An antibody Fv against a zinc-binding protein from an Actinomycetes bacterium

The starting design is an antibody Fv whose heavy and light chain loops close around a short helix of the target, a zinc-binding protein from an Actinomycetes bacterium. All structures here are predicted, and every effect comes from comparing computed interfaces rather than from measurement.

Target sequence: MIGVMPCSGACNVGQMSTKAVVESIRRRPGEIGFVCALGLPLQIPGIVKKAHENYTHHIAVNGCSVACATKALQSVGIEPEASLLVTEAICYEKNGDLTDETRLPELVDRVLAEVDAVATRRS

Starting design: VH: QVQLQESGAELMKPGASVKLSCKTSGYTFTDDYMEWLKQRPGHGLEWVGEIDLQDGVTKYNEKFKGRATFTADTSSNMAYMQLSSLTTEDSAIYYCARDTIFDYPQIAYWGQGTSVTVSS VL: DIVMTQSPSSLSVSAGEKVTLSCKSSQSVRYPVTKEDYLAWYQQKPGQAPKLLIYGVSNRYSGVPDRFTGSGSGTDFTLTISSVQAEDLAVYYCQNLVSSPYTFGAGTKLELK

The predicted pose of the binder on its target:
């Protein structure tokens, strides 16, 4: 199973990262999962254990160039095999509208494409 | 109030398969692991395995691998354990229990147990 | 597999006495990344399911009386009952939660004299 970590999202692209990961899980049941992103840097023992043991590979889906999802994984010794940046992946600017879902379908397709790419490299 | 309600006692023949059920209420079904445990009289507790109710990832104690199968149905809040190729050594009380991920791993909520008796 | 060894196997005490139960693991129960020991204690009364007492070595689960104290590190752990009550008569189990299989000790049976 592949872990796909979204940004917690105090901006449009951050919120879209979470929404895209959740939709990706719905489309690929049993193939994709994630843990509570805040639990990783807080080193919550059960959350860290789940991240290390349930997922063979990790993908980070970062809202912006701060790369919080990537840094959260790295804080517990996990290097994501791929790190997406939503603003680049769908060519869309960060803004403060938490309800802006413009191009969310494109982001979902991009996340799923990366999942497929990681799965192919594993084989 | 968190409750785990296990299925009723089972009387089985050697070589058969049994499917035990565990219904949860008062707790979000997919937040944690469902643990399955075996207790034979005088033998203490033995971990059979677990299923992560969020993503379906399973782990099995090697002693039961190939004979035990865990499944879950989130629409009915039901978890299941199927145990095949039963022998008299499988006669035991089987518990379902929840392991939470909020802090340390811990098995905080237990079902009442299901008695399985295997005899010829 | 991590083997959990509990001692004594049984113990008879008078009400109000302090008791100490031992649990030793064959390997460290420390999770490498978090550096926390994943060790739990359970109480089981006859005809009942086990009840969680202690998690993460020393954290009391909700509703567990203050007389129950967990301690230890590495491979040596103890459960202490500062003043045994009649309702504490049970079998006590420790458990490894660091790596699968999540093994239990054989238990310590606590009886009143």

Numbering runs sequentially along each chain and follows no antibody scheme. Binder residues are marked heavy or light.

The target helix runs from P45 to N54. At its polar end, heavy D52 forms a salt bridge with target K50, heavy K59 forms one with target E53, and heavy Y33 and D52 hydrogen-bond to target N54. Light Y31, Y38 and Y102 gather around target K49, while light V33 and T34 cover target V48. Each mutant is made from the best design so far, called the parent, and is compared with it.

The first mutant is heavy V57S + light T34W. In the parent, the valine rests against target M1 and N54, and the threonine against target V48. Predicted binding is weaker, and the parent stays. The mutant has no reliable placement on the target, so its contacts are unknown. Lost nonpolar contact at the serine or crowding by the tryptophan could each be responsible.

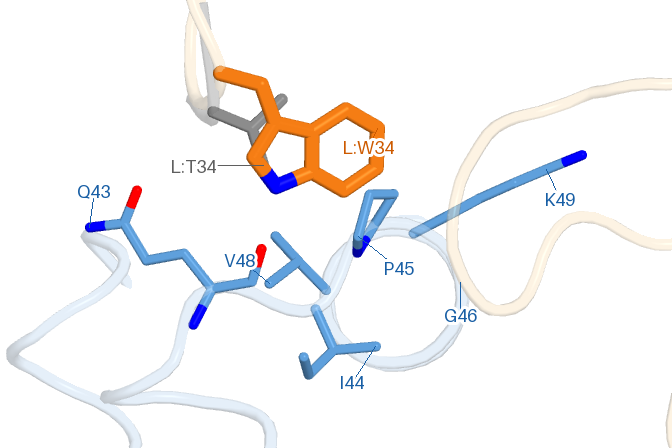
Light T34W, with the old side chain in gray, the new one in orange, and target residues including Q43, P45, V48 and K49 in blue. In every panel, a dashed line is a polar contact in that particular model; the text follows the consensus of the predictions, so the two can differ.

Light Y31G removes a tyrosine that lies against target K49 and hydrogen-bonds to target E53. Predicted affinity decreases, and the tyrosine is retained. The prediction does not settle on a bound arrangement. Glycine can supply neither side-chain contact and may also loosen the loop.

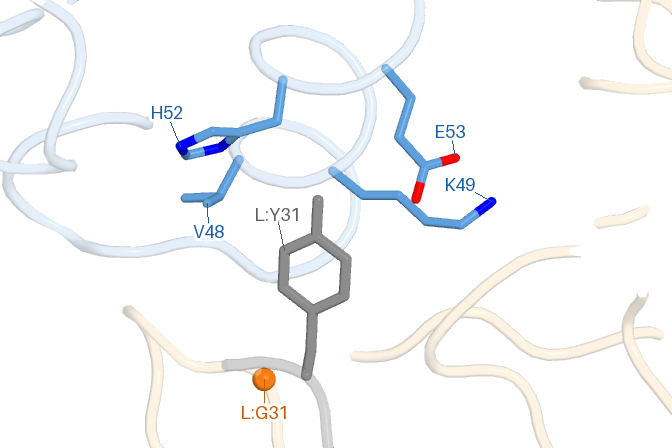
Light Y31G beside target V48, K49, H52 and E53.

Heavy K59R + light Y102H changes two neighbours of target K49. The heavy lysine pairs with target E53 but sits near the like charge of K49, while the light tyrosine touches K49 and hydrogen-bonds to it. This mutant comes out ahead in the prediction and becomes the parent. Heavy R59 lies along target E53 and hydrogen-bonds to its backbone and to target N54. Light H102 keeps the bond to K49, and heavy D55 gains one to N54. Arginine's reach and multiple donors plausibly suit the end of the helix, although the two mutations cannot be credited separately.

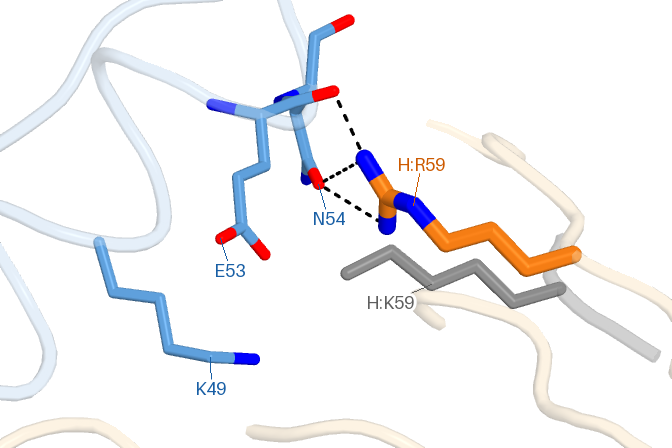
Heavy K59R with target K49, E53 and N54.

Heavy D55E lengthens an acidic side chain that touches target M1 and hydrogen-bonds to target N54 and Y55. Predicted affinity is essentially unchanged, so the parent stands. The glutamate keeps those contacts and adds a salt bridge to target K50, a bond to the backbone of target F34, and packing against Y55. However, the hydrogen bonds from heavy Q54 to target K50 and from light Y31 to target E53 disappear, so gains and losses may cancel.

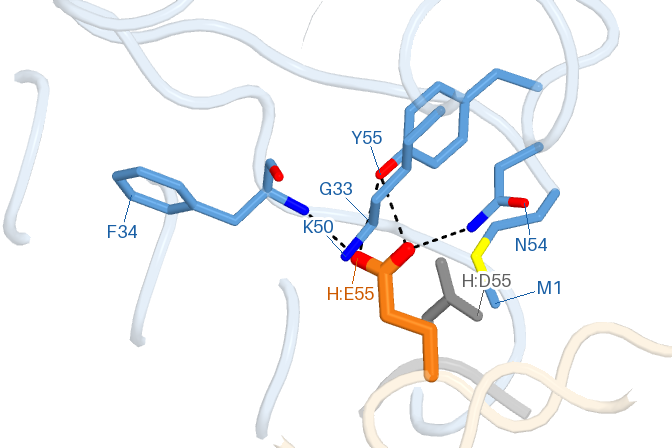
Heavy D55E among target M1, F34, K50, N54 and Y55.

Light L97Y replaces a leucine that only grazes target K49. The mutant comes out behind in the prediction and is set aside. The tyrosine is just as marginal to the interface, so the contacts do not explain the decline.

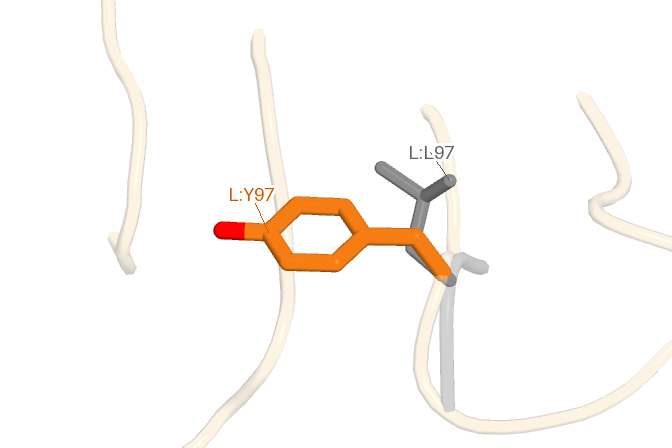
Light L97Y, with no target residue near enough to be shown.

Heavy Y33R + heavy R59Y + heavy Y104N + light Y38R alters contacts at both ends of the helix. Heavy Y33 and R59 bond to target N54, with R59 also holding target E53. Heavy Y104 and light Y38 lie against target P45, and Y38 also bonds to its backbone and touches target K49. Predicted binding is far weaker, and none of the mutations is kept. No dependable complex emerges. Stripping aromatic cover from P45 and bringing positive charge toward K49 are both plausible causes.

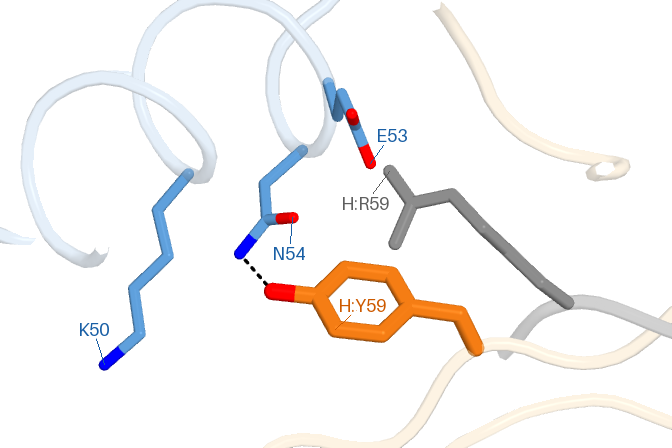
Heavy R59Y with target K50, E53 and N54.

Light V98Q puts an amide in place of a valine at the fringe of target K49 and E53. The prediction is about level with the parent, which remains. The glutamine engages neither residue more closely, consistent with a peripheral position.

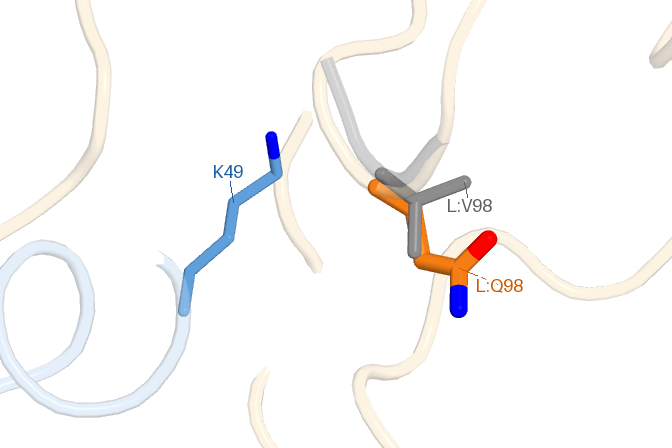
Light V98Q near target K49.

Heavy Y33F takes the hydroxyl from a tyrosine that hydrogen-bonds to target N54. Predicted affinity increases, making this the new parent. The phenylalanine only brushes N54, while light Y31 gains packing against target E53. The lost bond appears dispensable, perhaps because N54 has other partners and burying a hydroxyl means giving up its bonds to water.

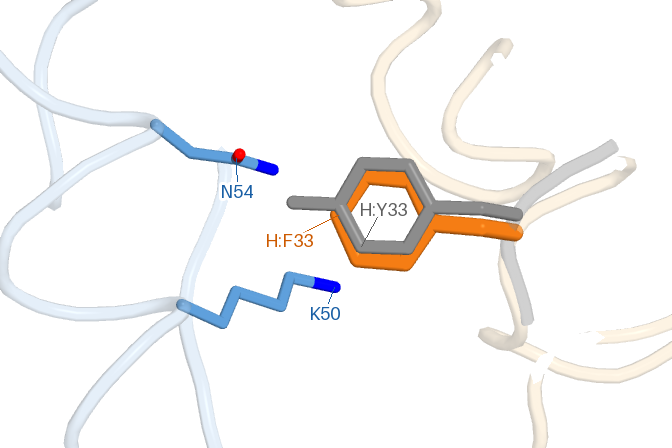
Heavy Y33F beside target K50 and N54.

Light V33P + light V98I changes one valine nestled against target V48, H52 and V76, and another that scarcely reaches target K49 and E53. The mutant falls far behind in the prediction and is dropped. Its position on the target is uncertain. Since light position 98 tolerates glutamine, suspicion falls on the proline, which restricts the backbone and could distort the loop, but the pair does not isolate it.

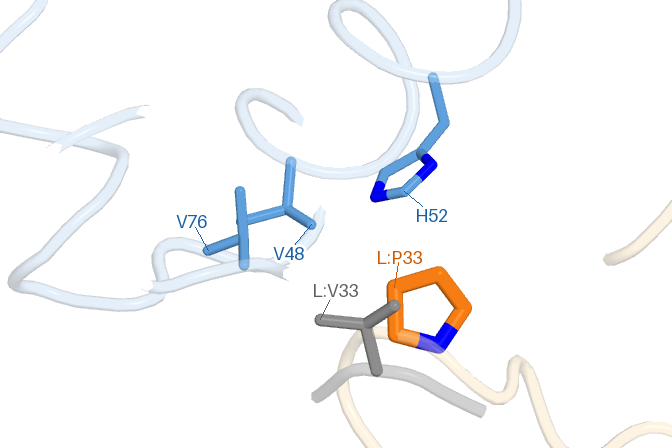
Light V33P with target V48, H52 and V76.

Heavy D52Y + heavy D103Y exchanges two acids for aromatic rings. Heavy D52 pairs with target K50 and bonds to target N54, while heavy D103 makes a backbone-to-backbone bond with target G46. Predicted affinity decreases sharply, and both aspartates stay. The backbone bond survives in the mutant. Heavy Y52 touches and hydrogen-bonds to K50, but without the salt bridge or the N54 bond. Nearby, heavy Q54 loses its bond to K50 and heavy D55 its bond to N54, which suggests that a bulky ring at heavy position 52 unsettles the polar network.

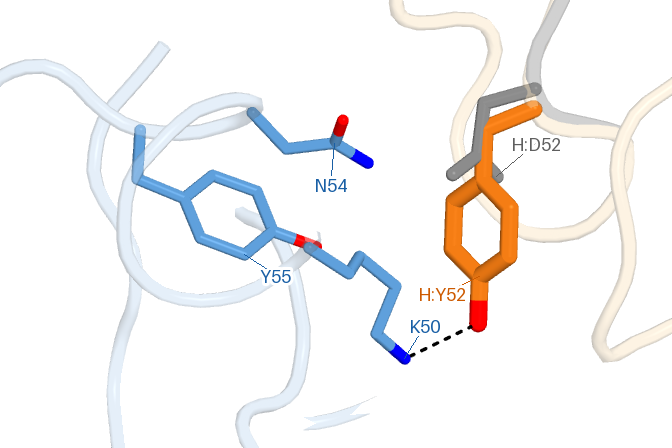
Heavy D52Y with target K50, N54 and Y55.

The next mutant is heavy F33K + heavy D55E + light V33H + light E36Y. In the parent, heavy F33 skims target N54, and heavy D55 contacts target M1, N54 and Y55. Light V33 sits against target V48, H52 and V76, while light E36 has no lasting contact. Predicted binding is stronger, and all four mutations pass into the new parent.

Heavy K33 now forms a salt bridge with target E53, despite lying near target K49. Heavy E55 forms one with target K50, as heavy D52 loses its own. Light H33 makes a backbone hydrogen bond with target Q43, and light Y36 covers target P45. Light Y31 gives up E53 and gains target V48, while heavy E50 comes near the like charge of E53. Charge pairing and a ring against proline probably outweigh the costs. No single mutation can claim the gain, and heavy D55E alone makes little difference in an earlier parent.

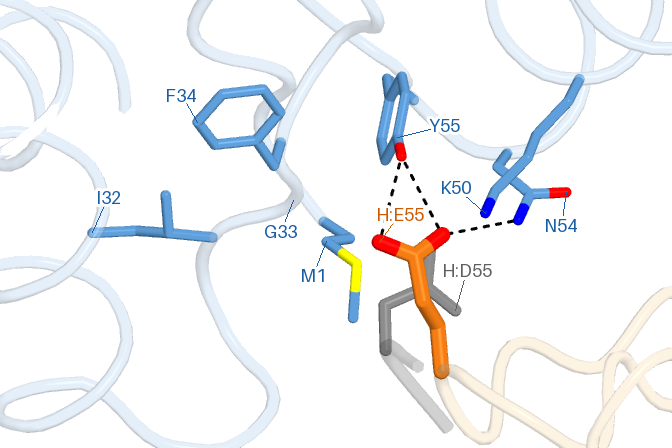
Heavy D55E among target M1, F34, K50, N54 and Y55.

Heavy R59N + light L97W shortens the arginine that lies along target E53 and bonds to its backbone, and enlarges a leucine that now has a backbone bond to target K49. The pair comes out behind in the prediction and is not carried forward. Heavy N59 hardly reaches E53. Light W97 keeps the backbone bond and adds packing against K49, and heavy K33 gains a bond to target N54. The lost arginine contacts may outweigh these additions, though the tyrosine result suggests that a ring at light position 97 could itself be costly.

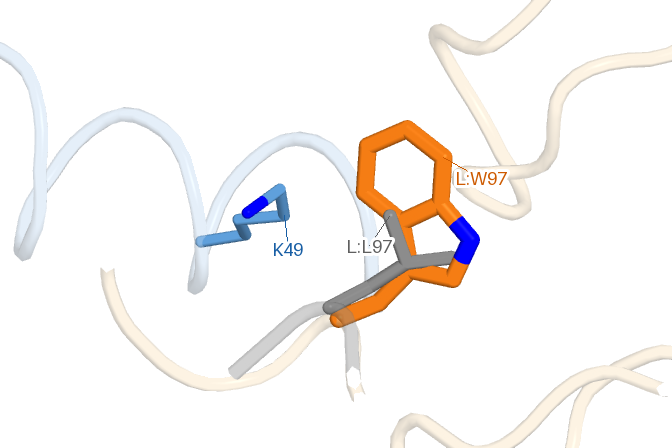
Light L97W near target K49.

Heavy D52A removes a carboxylate that, in this parent, hydrogen-bonds to target N54. Predicted affinity decreases, so the aspartate remains. Alanine makes only glancing contact with N54. Heavy Q54 loses its bond to target K50, and heavy E55 its packing against K50 and target Y55, although contacts appear elsewhere. Together with the tyrosine mutant, this suggests that heavy D52 helps to organize its neighbours.

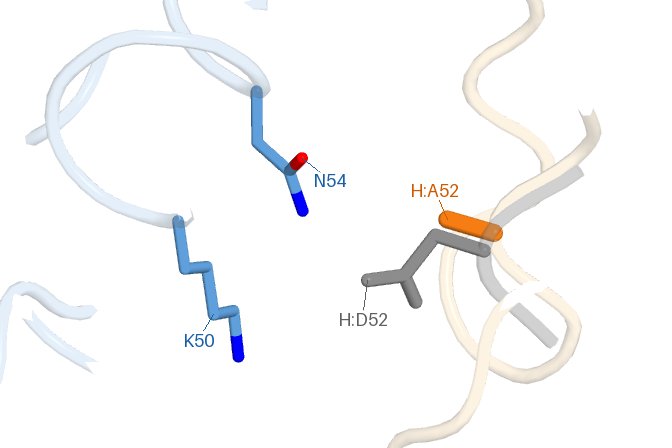
Heavy D52A beside target K50 and N54.

Light Y31S + light S100K replaces a tyrosine lying across target V48, K49 and H52, and a serine at the edge of target E53. Predicted binding is much weaker, and the parent is kept. Light K100 gains a salt bridge to E53, but light S31 makes no persistent contact and light H33 loses its bond to target Q43. As with glycine at light position 31, the missing ring is the likely cause, and the new charge pair does not rescue the mutant.

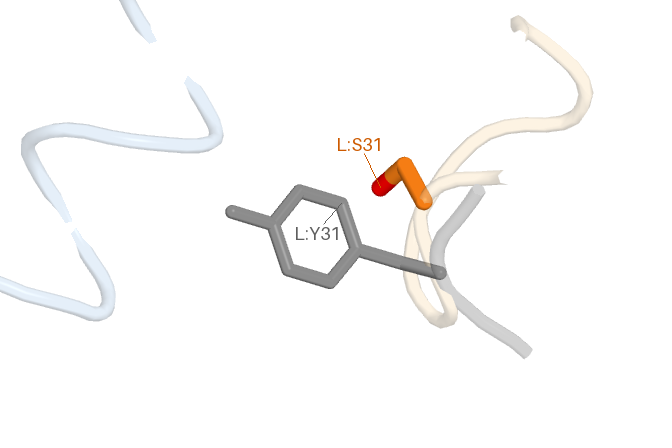
Light Y31S, with the old binder laid onto the new pose and no target residue close enough to be drawn.

The best design carries heavy Y33K + heavy D55E + heavy K59R + light V33H + light E36Y + light Y102H. It comes out far ahead of the starting design in the prediction, and its interface is modelled with confidence.

Final design: VH: QVQLQESGAELMKPGASVKLSCKTSGYTFTDDKMEWLKQRPGHGLEWVGEIDLQEGVTRYNEKFKGRATFTADTSSNMAYMQLSSLTTEDSAIYYCARDTIFDYPQIAYWGQGTSVTVSS VL: DIVMTQSPSSLSVSAGEKVTLSCKSSQSVRYPHTKYDYLAWYQQKPGQAPKLLIYGVSNRYSGVPDRFTGSGSGTDFTLTISSVQAEDLAVYYCQNLVSSPHTFGAGTKLELK

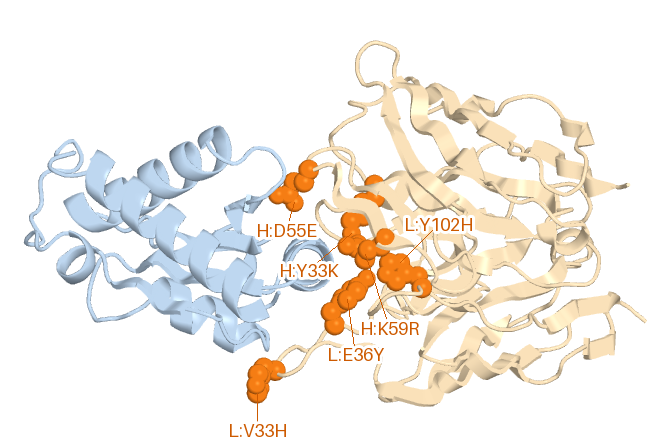
The final complex, with the target in pale blue, the binder in pale orange, and side chains that differ from the start as orange spheres.

Against this target, the predictions favor aromatic cover over one part of the helix and a polar network over the other. Tyrosine at light 31 spans target V48, K49 and H52, while tyrosines at light 36, light 38 and heavy 104 surround target P45. Around target K50, E53 and N54, the preferred set is aspartate at heavy 52, an acid at heavy 55 and arginine at heavy 59, accompanied by lysine at heavy 33 and histidine at light 102. Heavy 33 needs no hydroxyl.

The predictions disfavor small residues at light 31, loss of the carboxylate at heavy 52 and large rings at light 97. Less certainly, since these occur only in combinations, they also disfavor proline at light 33 and asparagine or tyrosine at heavy 59. An added salt bridge does not by itself ensure stronger predicted binding, and has to be weighed against the packing and hydrogen bonds lost alongside it.